# Shaping a minibinder against a DjlA N-terminal domain-containing protein

The target is the co-chaperone DjlA N-terminal domain-containing protein from Verrucomicrobiaceae.

Target sequence: MTQESRQAIIELLLLSIYTDDHLSLAEDAVLNQAIETLNWESEEPREEFLSQTFALVRETHPDTAKTQEFFVSRAQAIKAEGCQGEALTWLTKVLGSDGFSATETYVLRKLENIWYPG

Starting minibinder: PSPEEMERARENLRLIREFQRRFKDKFSPGTMFLAVLMMEDEGITTVESLEALAERVEEERRQ

Predicted structure:
């Protein structure tokens, strides 16, 4: 799995668990687990990436069409690198660790359709 | 993407924008994201169906 795909997976995770200017306490634990299990290989502190990504999600979130475009863009980038199998397995495990919210359930269905159309 | 896929994507964006325009004062951005996901899963392609979608989104959000 490439570092670019790791970053895209975290962006999709944050989109899935972001609620109205906040990530929940349970989602904070999920986020920390996500980074630890992806073998993060950037020289930049992961805290900077997470801060920047949270700000991007917060800025994009009020524009629903832009949020959709952002989601599809990241899913397509993962597929282009051939990482969709690992990404789907990983996201299903991480999102499901606390039980699936409605949003998380529909996110995984959308990703399955983008990655495995048929 | 094919020309057909591009046209479908444009139609979907128009539908998303119309939903957001109609329901911006009723739904938070998080609920709007859920609504778009539900719109795709249910295959909603018409403006006439958006009110029914909003009712289903409210029902799902409360669960």
């Amino acid at each position: 799995m490439t570092q670019e795909s790791r970053q895209a997976i975290i962006e999709l995770l944050l989109l899935s668990i972001y609620t109205d200017d906040h990530l929940s306490l349970a989602e904070d634990a999920v986020l920390n687990q996500a980074i630890e299990t992806l073998n993060w290989e950037s020289e930049e502190p992961r805290e900077e990436f997470l801060s920047q990504t949270f700000a991007l999600v917060r800025e994009t979130h009020p524009d629903t069409a832009k949020t959709q475009e952002f989601f599809v863009s990241r899913a397509q980038a993962i597929k282009a690198e051939g990482c969709q199998g690992e990404a789907l397995t990983w996201l299903t495990k991480v999102l499901g660790s606390d039980g699936f919210s409605a949003t998380e359930t529909y996110v995984l269905r959308k990703l399955e359709n983008i990655w495995y159309p048929g | 993407p094919s020309p057909e896929e591009m046209e479908r994507a444009r139609e979907n964006l128009r539908l998303i924008r119309e939903f957001q325009r109609r329901f911006k004062d009723k739904f938070s951005p998080g609920t709007m994201f859920l609504a778009v996901l539900m719109m795709e899963d249910e295959g909603i392609t018409t403006v006439e169906s958006l009110e029914a979608l909003a009712e289903r989104v409210e029902e799902e959000r409360r669960q």

All structures and outcomes described here come from computation, and none has been measured in an experiment.

## Helix 3 and the face of helix 2

The first design makes the substitution Glu60Asp in helix 3 of the binder, and it ranks far worse than the start. Glu60 lies against target Ala102 and Tyr106, whereas the variant has no reliable predicted position on the target. Aspartate keeps the charge but is one methylene shorter, which suggests that reach matters here. The starting sequence remains the working design, the best so far and the one that receives each new substitution.

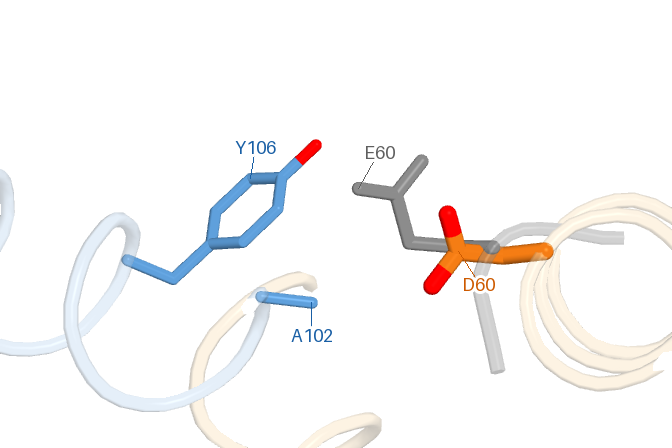
Glu60Asp laid onto the earlier pose near target Ala102 and Tyr106, with the old side chain in gray, the new one in orange and target residues in blue. These views use one predicted model apiece and draw its polar contacts as dashes; the description keeps to bonds found in a majority of the models.

Leu37Tyr with Glu60Lys is predicted to bind far worse. In helix 2, Leu37 rests on target Tyr106, Val107 and Lys110, and the paired changes leave the binding mode uncertain. Tyrosine may be too bulky for that spot, and lysine reverses the charge at position 60, but their effects cannot be separated.

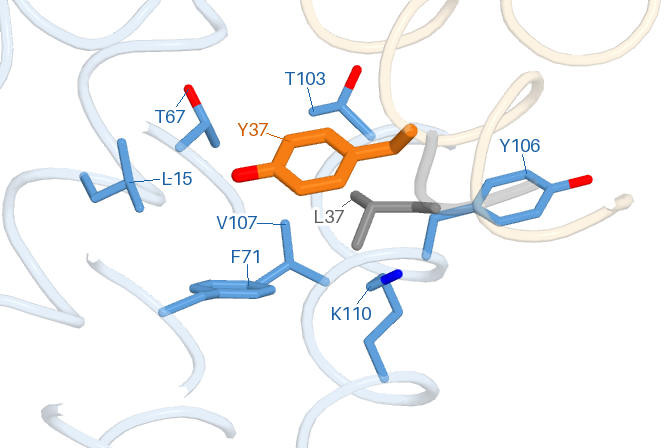
Leu37Tyr among target Phe71, Tyr106, Val107 and Lys110.

Pro1Ser together with Gly30Ser ranks better, and both are carried forward. Neither residue at position 1 makes lasting contact with the target. In helix 2, the Gly30 backbone hydrogen-bonds to target His61, whereas Ser30 sits against target Thr19 and hydrogen-bonds to its backbone. Binder Phe33 also gains target Gln68, while binder Leu13 loses target Ala65. A small polar side chain meeting an exposed backbone group is a plausible source of the gain, though neither substitution is tried alone.

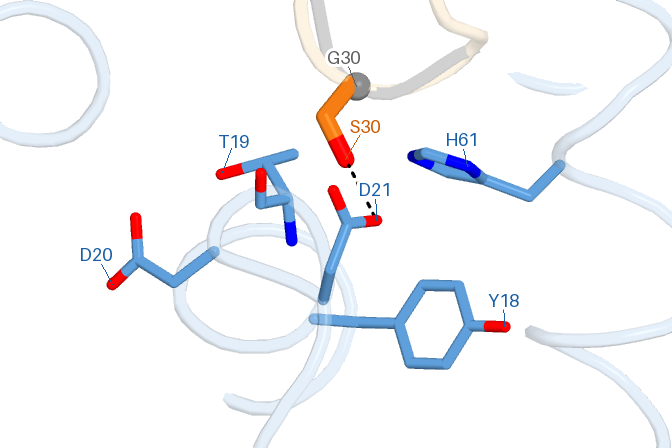
Gly30Ser beside target Tyr18, Thr19, Asp20 and His61.

The design carrying Leu13Met and Leu34Phe ranks far worse than this new working design. Leu13 in helix 1 touches target Glu69, and Leu34 in helix 2 touches target Ala102 and Tyr106. After the changes, no dependable complex emerges. Both replacements are hydrophobic, so hydrophobicity alone seems insufficient, and shape may matter at one or both sites.

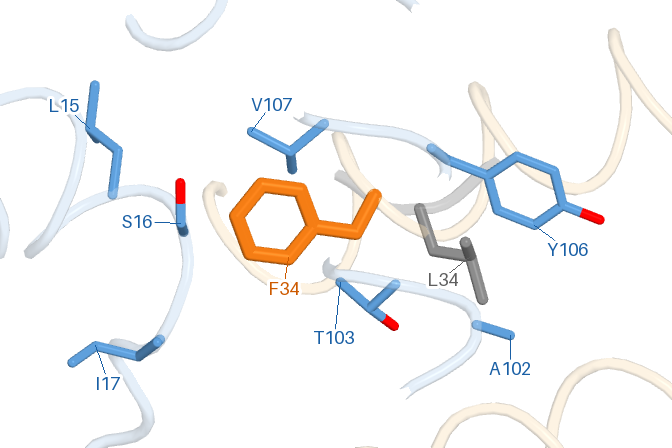
Leu34Phe near target Ala102, Thr103, Tyr106 and Val107.

## The edges and middle of the helical face

With Arg17Ile and Asp41Val, predicted binding is far worse. Arg17 in helix 1 lies against target Ala65. Asp41 in helix 2 touches target Tyr106 and forms a salt bridge with target Arg109. The variant cannot be placed with confidence. Valine cannot keep a salt bridge, and both new residues are β-branched, which helices tend to disfavor; either factor could contribute.

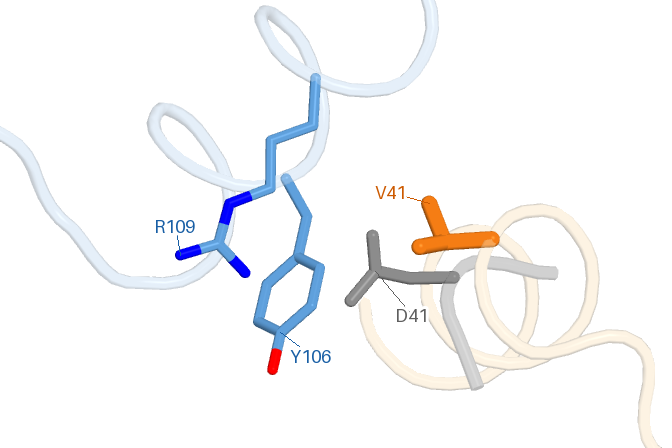
Asp41Val laid onto the earlier pose beside target Tyr106 and Arg109.

Ser30His plus Met32Ser, both in helix 2, leaves the ranking about the same. His30 hydrogen-bonds to the backbone of target Tyr18 instead of Thr19, and lies against target Tyr18, Thr19 and His61. Ser32 touches target Thr64 just as methionine does. Elsewhere, binder Arg17 gains a salt bridge with target Glu69, while binder Phe33 loses target Thr103 and Val107. Gains and losses may roughly cancel, and the working design is unchanged.

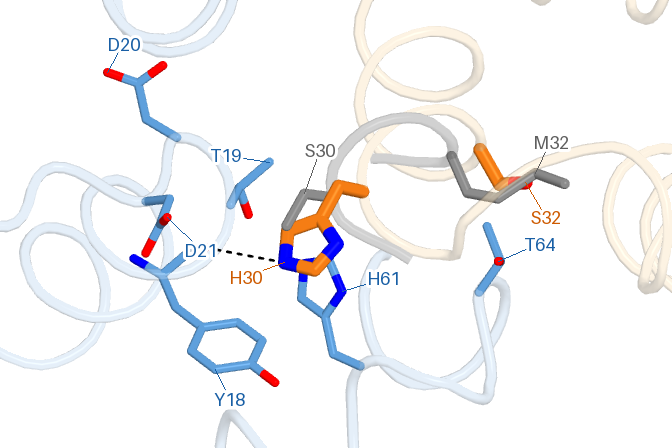
Ser30His and Met32Ser with target Tyr18, Thr19, His61 and Thr64.

Combining Met32Tyr with Leu37Pro gives a design that ranks far worse. Met32 rests on target Thr64, and Leu37 on target Tyr106 and Lys110, but the variant finds no convincing pose. Proline lacks the backbone NH needed for helical hydrogen bonding and could distort helix 2, although the bulk of tyrosine may also play a part.

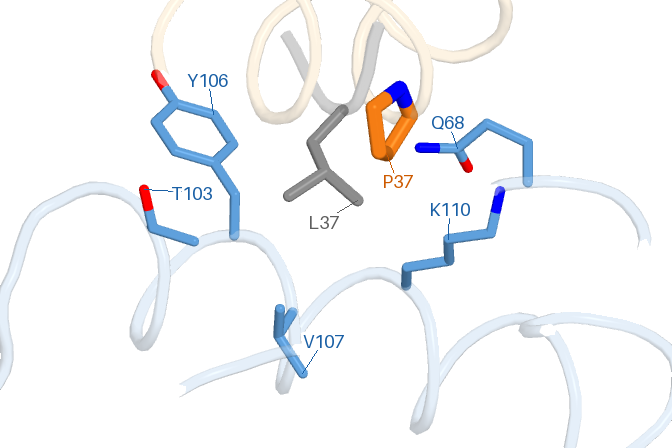
Leu37Pro laid onto the earlier pose near target Tyr106, Val107 and Lys110.

## Helix 1 and the loop that follows it

Ala9Leu, in helix 1, is predicted to bind far worse. Neither side chain stays in touch with the target. Binder Leu13 regains target Ala65, and binder Gln20 loses a hydrogen bond to target Thr64. These small shifts do not explain so large a drop, though the bigger side chain might disturb the binder's own packing.

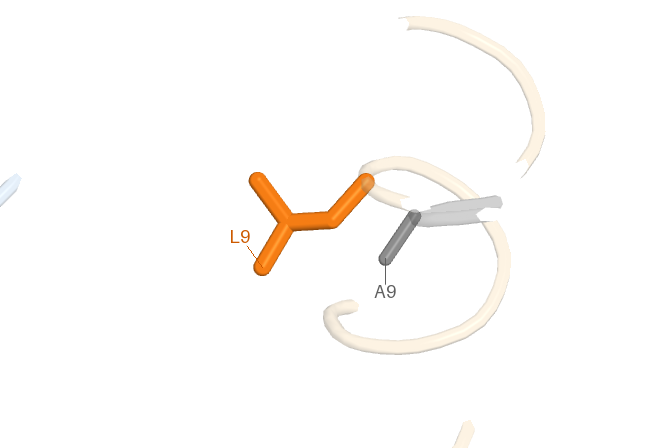
Ala9Leu, with no target residue close enough to be drawn.

Phe27Val, in the loop before helix 2, ranks better and joins the working design. Position 27 has no persistent target contact before or after. Binder Arg17 exchanges its packing on target Ala65 for a salt bridge with target Glu69. Binder Gln20 turns to target Asp63, giving up hydrogen bonds to target Thr64 and the Pro62 backbone. The benefit is presumably indirect, perhaps through how the loop seats the helices.

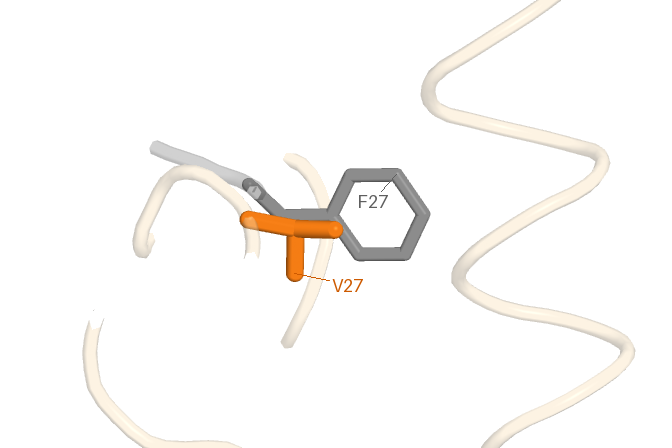
Phe27Val, which has no target residue near enough to show.

In the same loop, Lys24Gly is predicted to bind better still and is also kept. This position likewise makes no steady contact. Binder Gln20 recovers its hydrogen bonds to target Thr64 and the Pro62 backbone, releasing Asp63 and the Ala65 backbone. Binder Leu34 gains target Thr19, and the Arg17 salt bridge disappears, so that bridge is evidently not required for a better rank. Glycine can adopt backbone angles that other residues find difficult, which may ease the loop.

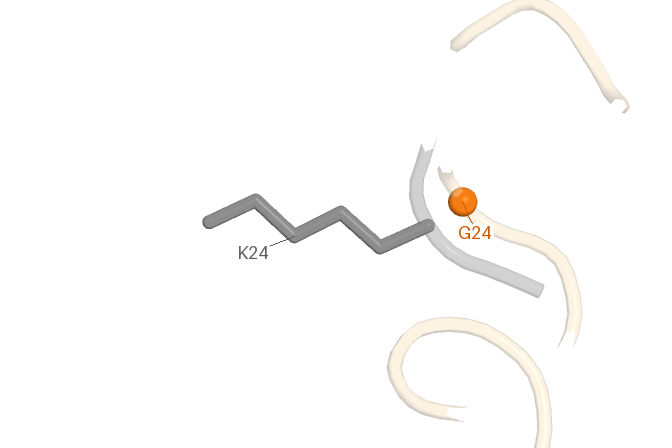
Lys24Gly, shown without target residues because none lies close by.

## Around target Thr19 and Thr64

Ser30Asn with Leu34Tyr ranks far worse. Asn30 still touches and hydrogen-bonds to target Thr19, but the bond to its backbone is gone. Leu34 lies on target Thr19, Thr103 and Tyr106; Tyr34 leaves Thr19, adds Val107 and hydrogen-bonds to the backbone of target Ser16. Binder Val57 also loses target Tyr106. New hydrogen bonds clearly do not guarantee a better rank. Both designs with an aromatic residue at position 34 fare badly, but each carries a second substitution.

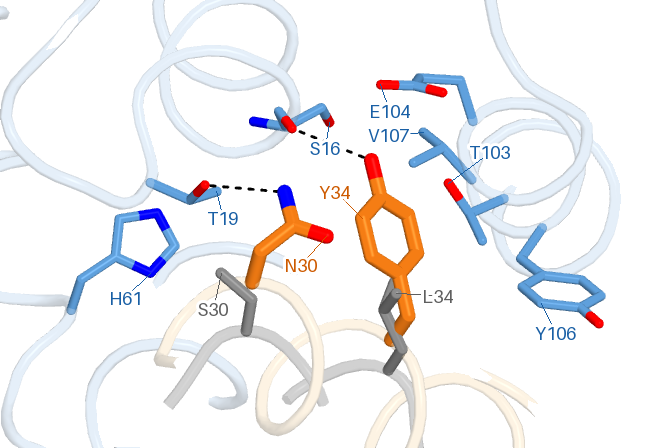
Leu34Tyr and Ser30Asn with target Ser16, Thr19, Thr103, Tyr106 and Val107.

Predicted binding is worse for the pair Gln20Glu and Phe33Trp. Gln20 in helix 1 hydrogen-bonds to target Thr64 and to the backbone at Pro62 and Thr64. Glu20 bonds to the target backbone at Thr64 and Ala65, but brings its negative charge close to target Asp63. In helix 2, Trp33 keeps phenylalanine's contacts with target Leu15, Thr19, Thr67 and Phe71, adds Thr64 and Val107, and hydrogen-bonds to Gln68. Meanwhile, binder Ser30 and Leu34 lose their packing on target Thr19. Charge repulsion, displacement by the larger ring, or both could outweigh the added contacts.

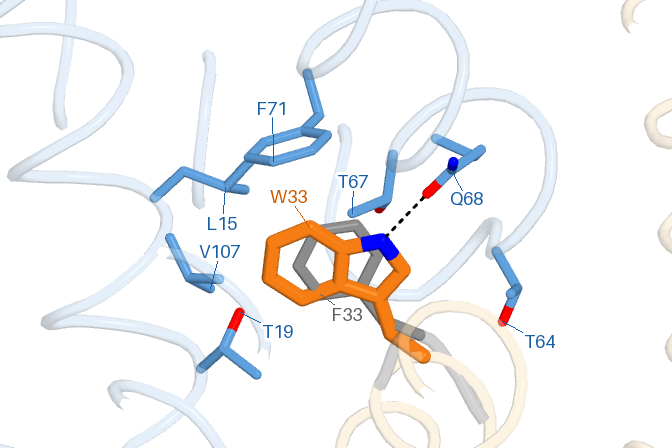
Phe33Trp among target Leu15, Thr19, Thr67, Gln68, Phe71 and Val107.

Gln20Arg accompanied by Leu34Ala ranks far worse. The prediction no longer settles on a binding mode. Arginine might seem a good partner for target Asp63, but its side chain cannot both donate and accept hydrogen bonds as glutamine's amide does. Alanine also removes most of the side chain that covers target Thr19, Thr103 and Tyr106, so the loss could come from either change.

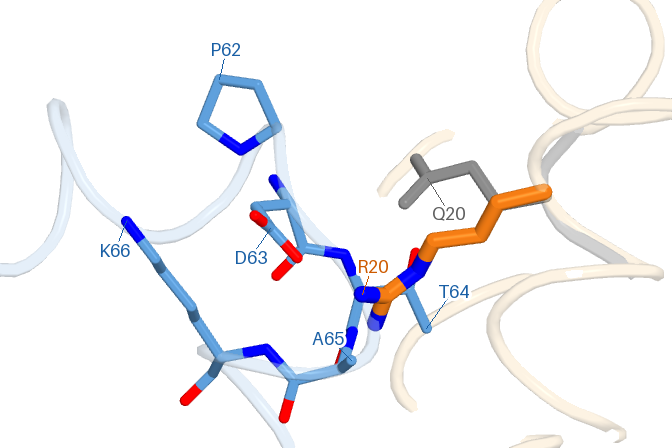
Gln20Arg laid onto the earlier pose beside target Pro62, Asp63, Thr64 and Ala65.

On its own, Val36Gln in helix 2 is predicted to bind far worse. Val36 fits against target Thr64 and Gln68, and with glutamine the complex becomes uncertain. Although these target residues are polar, their carbon atoms offer a surface for packing, which a compact nonpolar side chain probably suits better than a long amide.

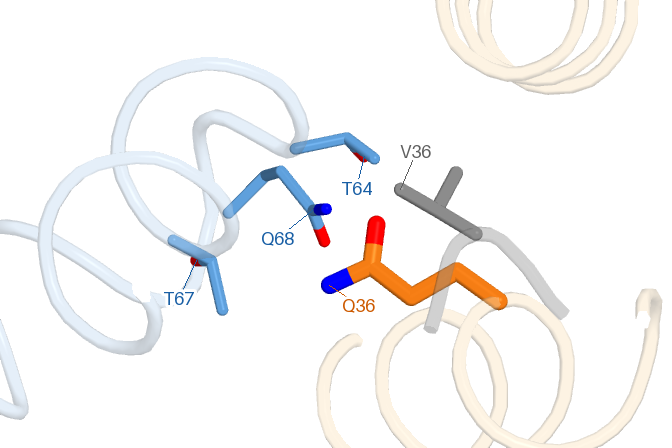
Val36Gln next to target Thr64, Thr67 and Gln68.

Phe33Leu also ranks far worse. Leucine keeps target Thr19, Thr67 and Phe71 but no longer reaches Leu15. Binder Ser30 loses its hydrogen bond to the target Thr19 backbone, and binder Gln20 shifts from target Pro62 and Thr64 toward Asp63. As this is a single substitution, it suggests that the phenyl ring fills the site in a way that leucine cannot, and helps to position its neighbors.

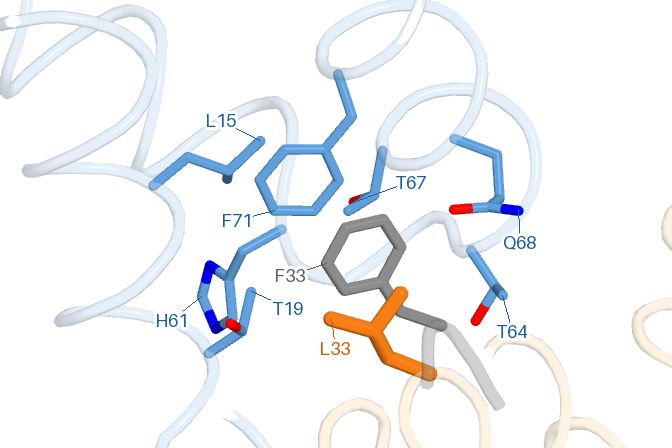
Phe33Leu with target Leu15, Thr19, Thr67 and Phe71.

The design with Ser30Gln ranks worse. Gln30 lies against target Thr19 and His61 but lacks serine's hydrogen bond to the Thr19 backbone. Size alone is an unlikely explanation, since the design containing His30 holds its rank. Serine and histidine both bond to this stretch of target backbone, while asparagine and glutamine do not, so that bond may be what counts.

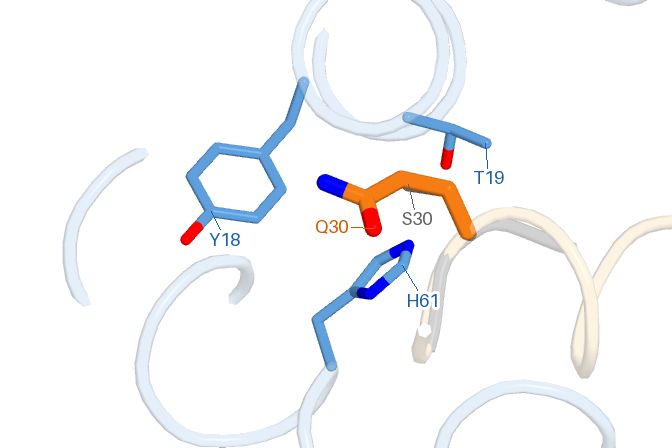
Ser30Gln near target Tyr18, Thr19 and His61.

## Aliphatic side chains of helices 1 and 2

For Ile16Arg, in helix 1, predicted binding is far worse. Ile16 covers target Thr64, Ala65 and Gln68, beside the patch used by binder Val36, and the arginine variant has no trustworthy pose. A long, charged side chain is probably hard to accommodate where the two proteins meet closely.

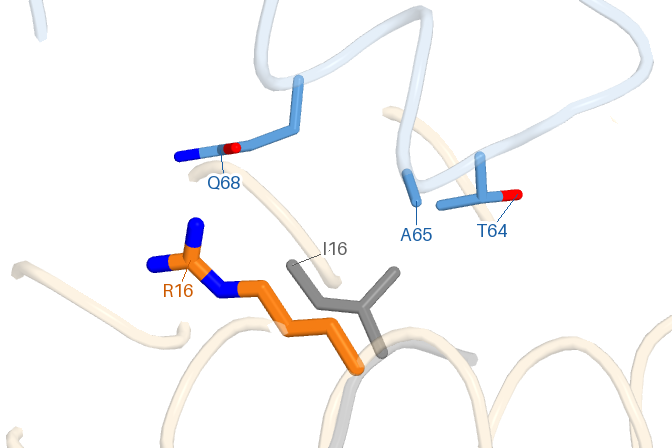
Ile16Arg laid onto the earlier pose against target Thr64, Ala65 and Gln68.

Leu37Ala ranks far worse. In the working design, Leu37 nestles among target Phe71, Val107 and Lys110; with alanine, the binder's placement is unresolved. Alanine favors helices, so lost hydrophobic packing is a likelier cause than damage to helix 2.

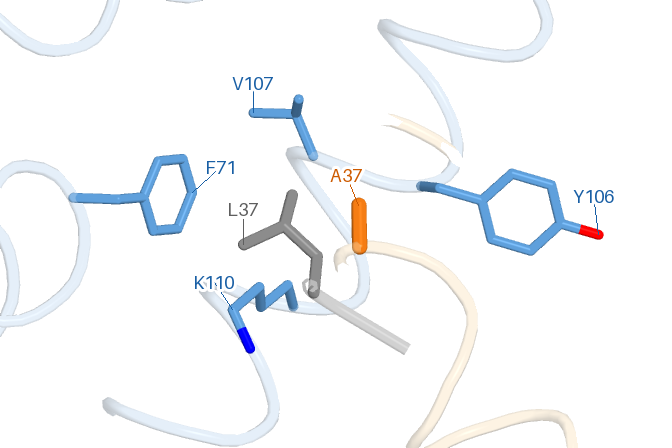
Leu37Ala among target Phe71, Tyr106, Val107 and Lys110.

Leu37Glu paired with Arg61Gln is predicted to bind far worse. Arg61, in helix 3, only grazes target Thr19, Ala102 and Thr103, and the variant again yields no reliable complex. Glutamate could in principle pair with target Lys110, but it would also put a charge beside target Phe71 and Val107. That fits the other results at position 37, although Arg61Gln may contribute.

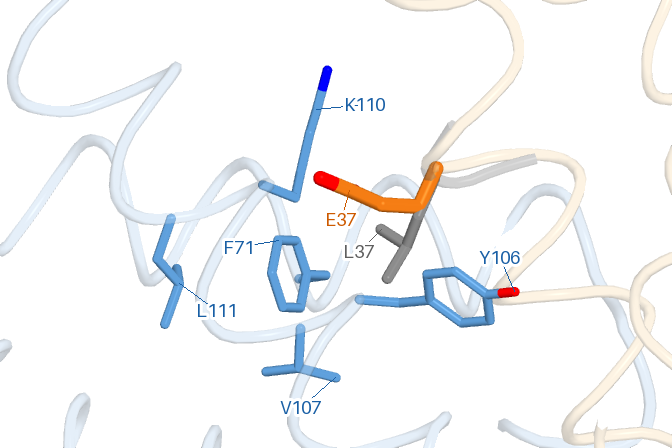
Leu37Glu laid onto the earlier pose near target Phe71, Val107, Lys110 and Leu111.

## What the target wants from a binder

The best design overall carries Pro1Ser, Lys24Gly, Phe27Val and Gly30Ser. It ranks far better than the start, and its interface is predicted with confidence.

Final sequence: SSPEEMERARENLRLIREFQRRFGDKVSPSTMFLAVLMMEDEGITTVESLEALAERVEEERRQ

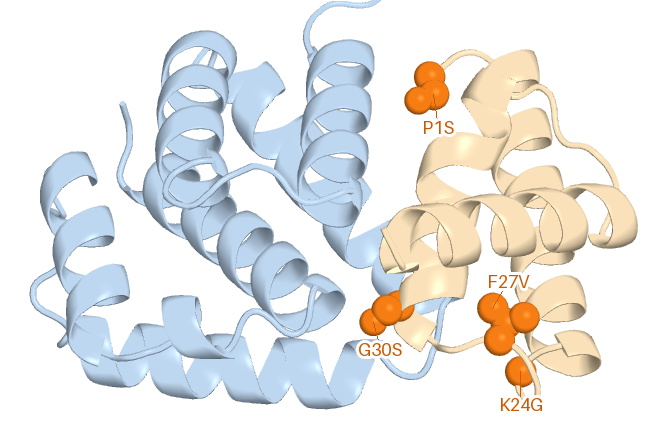
The final complex, with the target in pale blue, the binder in pale orange and side chains that differ from the start as orange spheres.

The predictions favor a closely fitted hydrophobic face on helix 2. Binder position 33 suits a phenyl ring against target Leu15, Thr19, Thr67 and Phe71, and position 37 suits leucine against target Phe71, Val107 and Lys110. Binder Ile16 and Val36 supply branched nonpolar side chains over target Thr64 and Gln68. Leucine also appears preferable at position 34, beside target Thr19, Thr103 and Tyr106, though that evidence comes only from paired substitutions.

Around this face, the predictions favor polar groups with the right reach. Binder Ser30 bonds to the target Thr19 backbone, the neutral amide of binder Gln20 to target Pro62 and Thr64, and binder Glu60 to target Tyr106. In the final model, binder Asp41 also hydrogen-bonds to target Asn113, and binder Glu40, which is never varied, pairs with target Lys110. Away from the target, glycine at position 24 and valine at position 27 are favored in the loop.

The predictions argue against shrinking binder positions 33, 37 or 60, putting long polar or charged side chains at 16 or 36, and enlarging Ala9 to leucine. With less certainty, they also disfavor a charge at 20 or 37, an aromatic ring at 34 and proline within helix 2.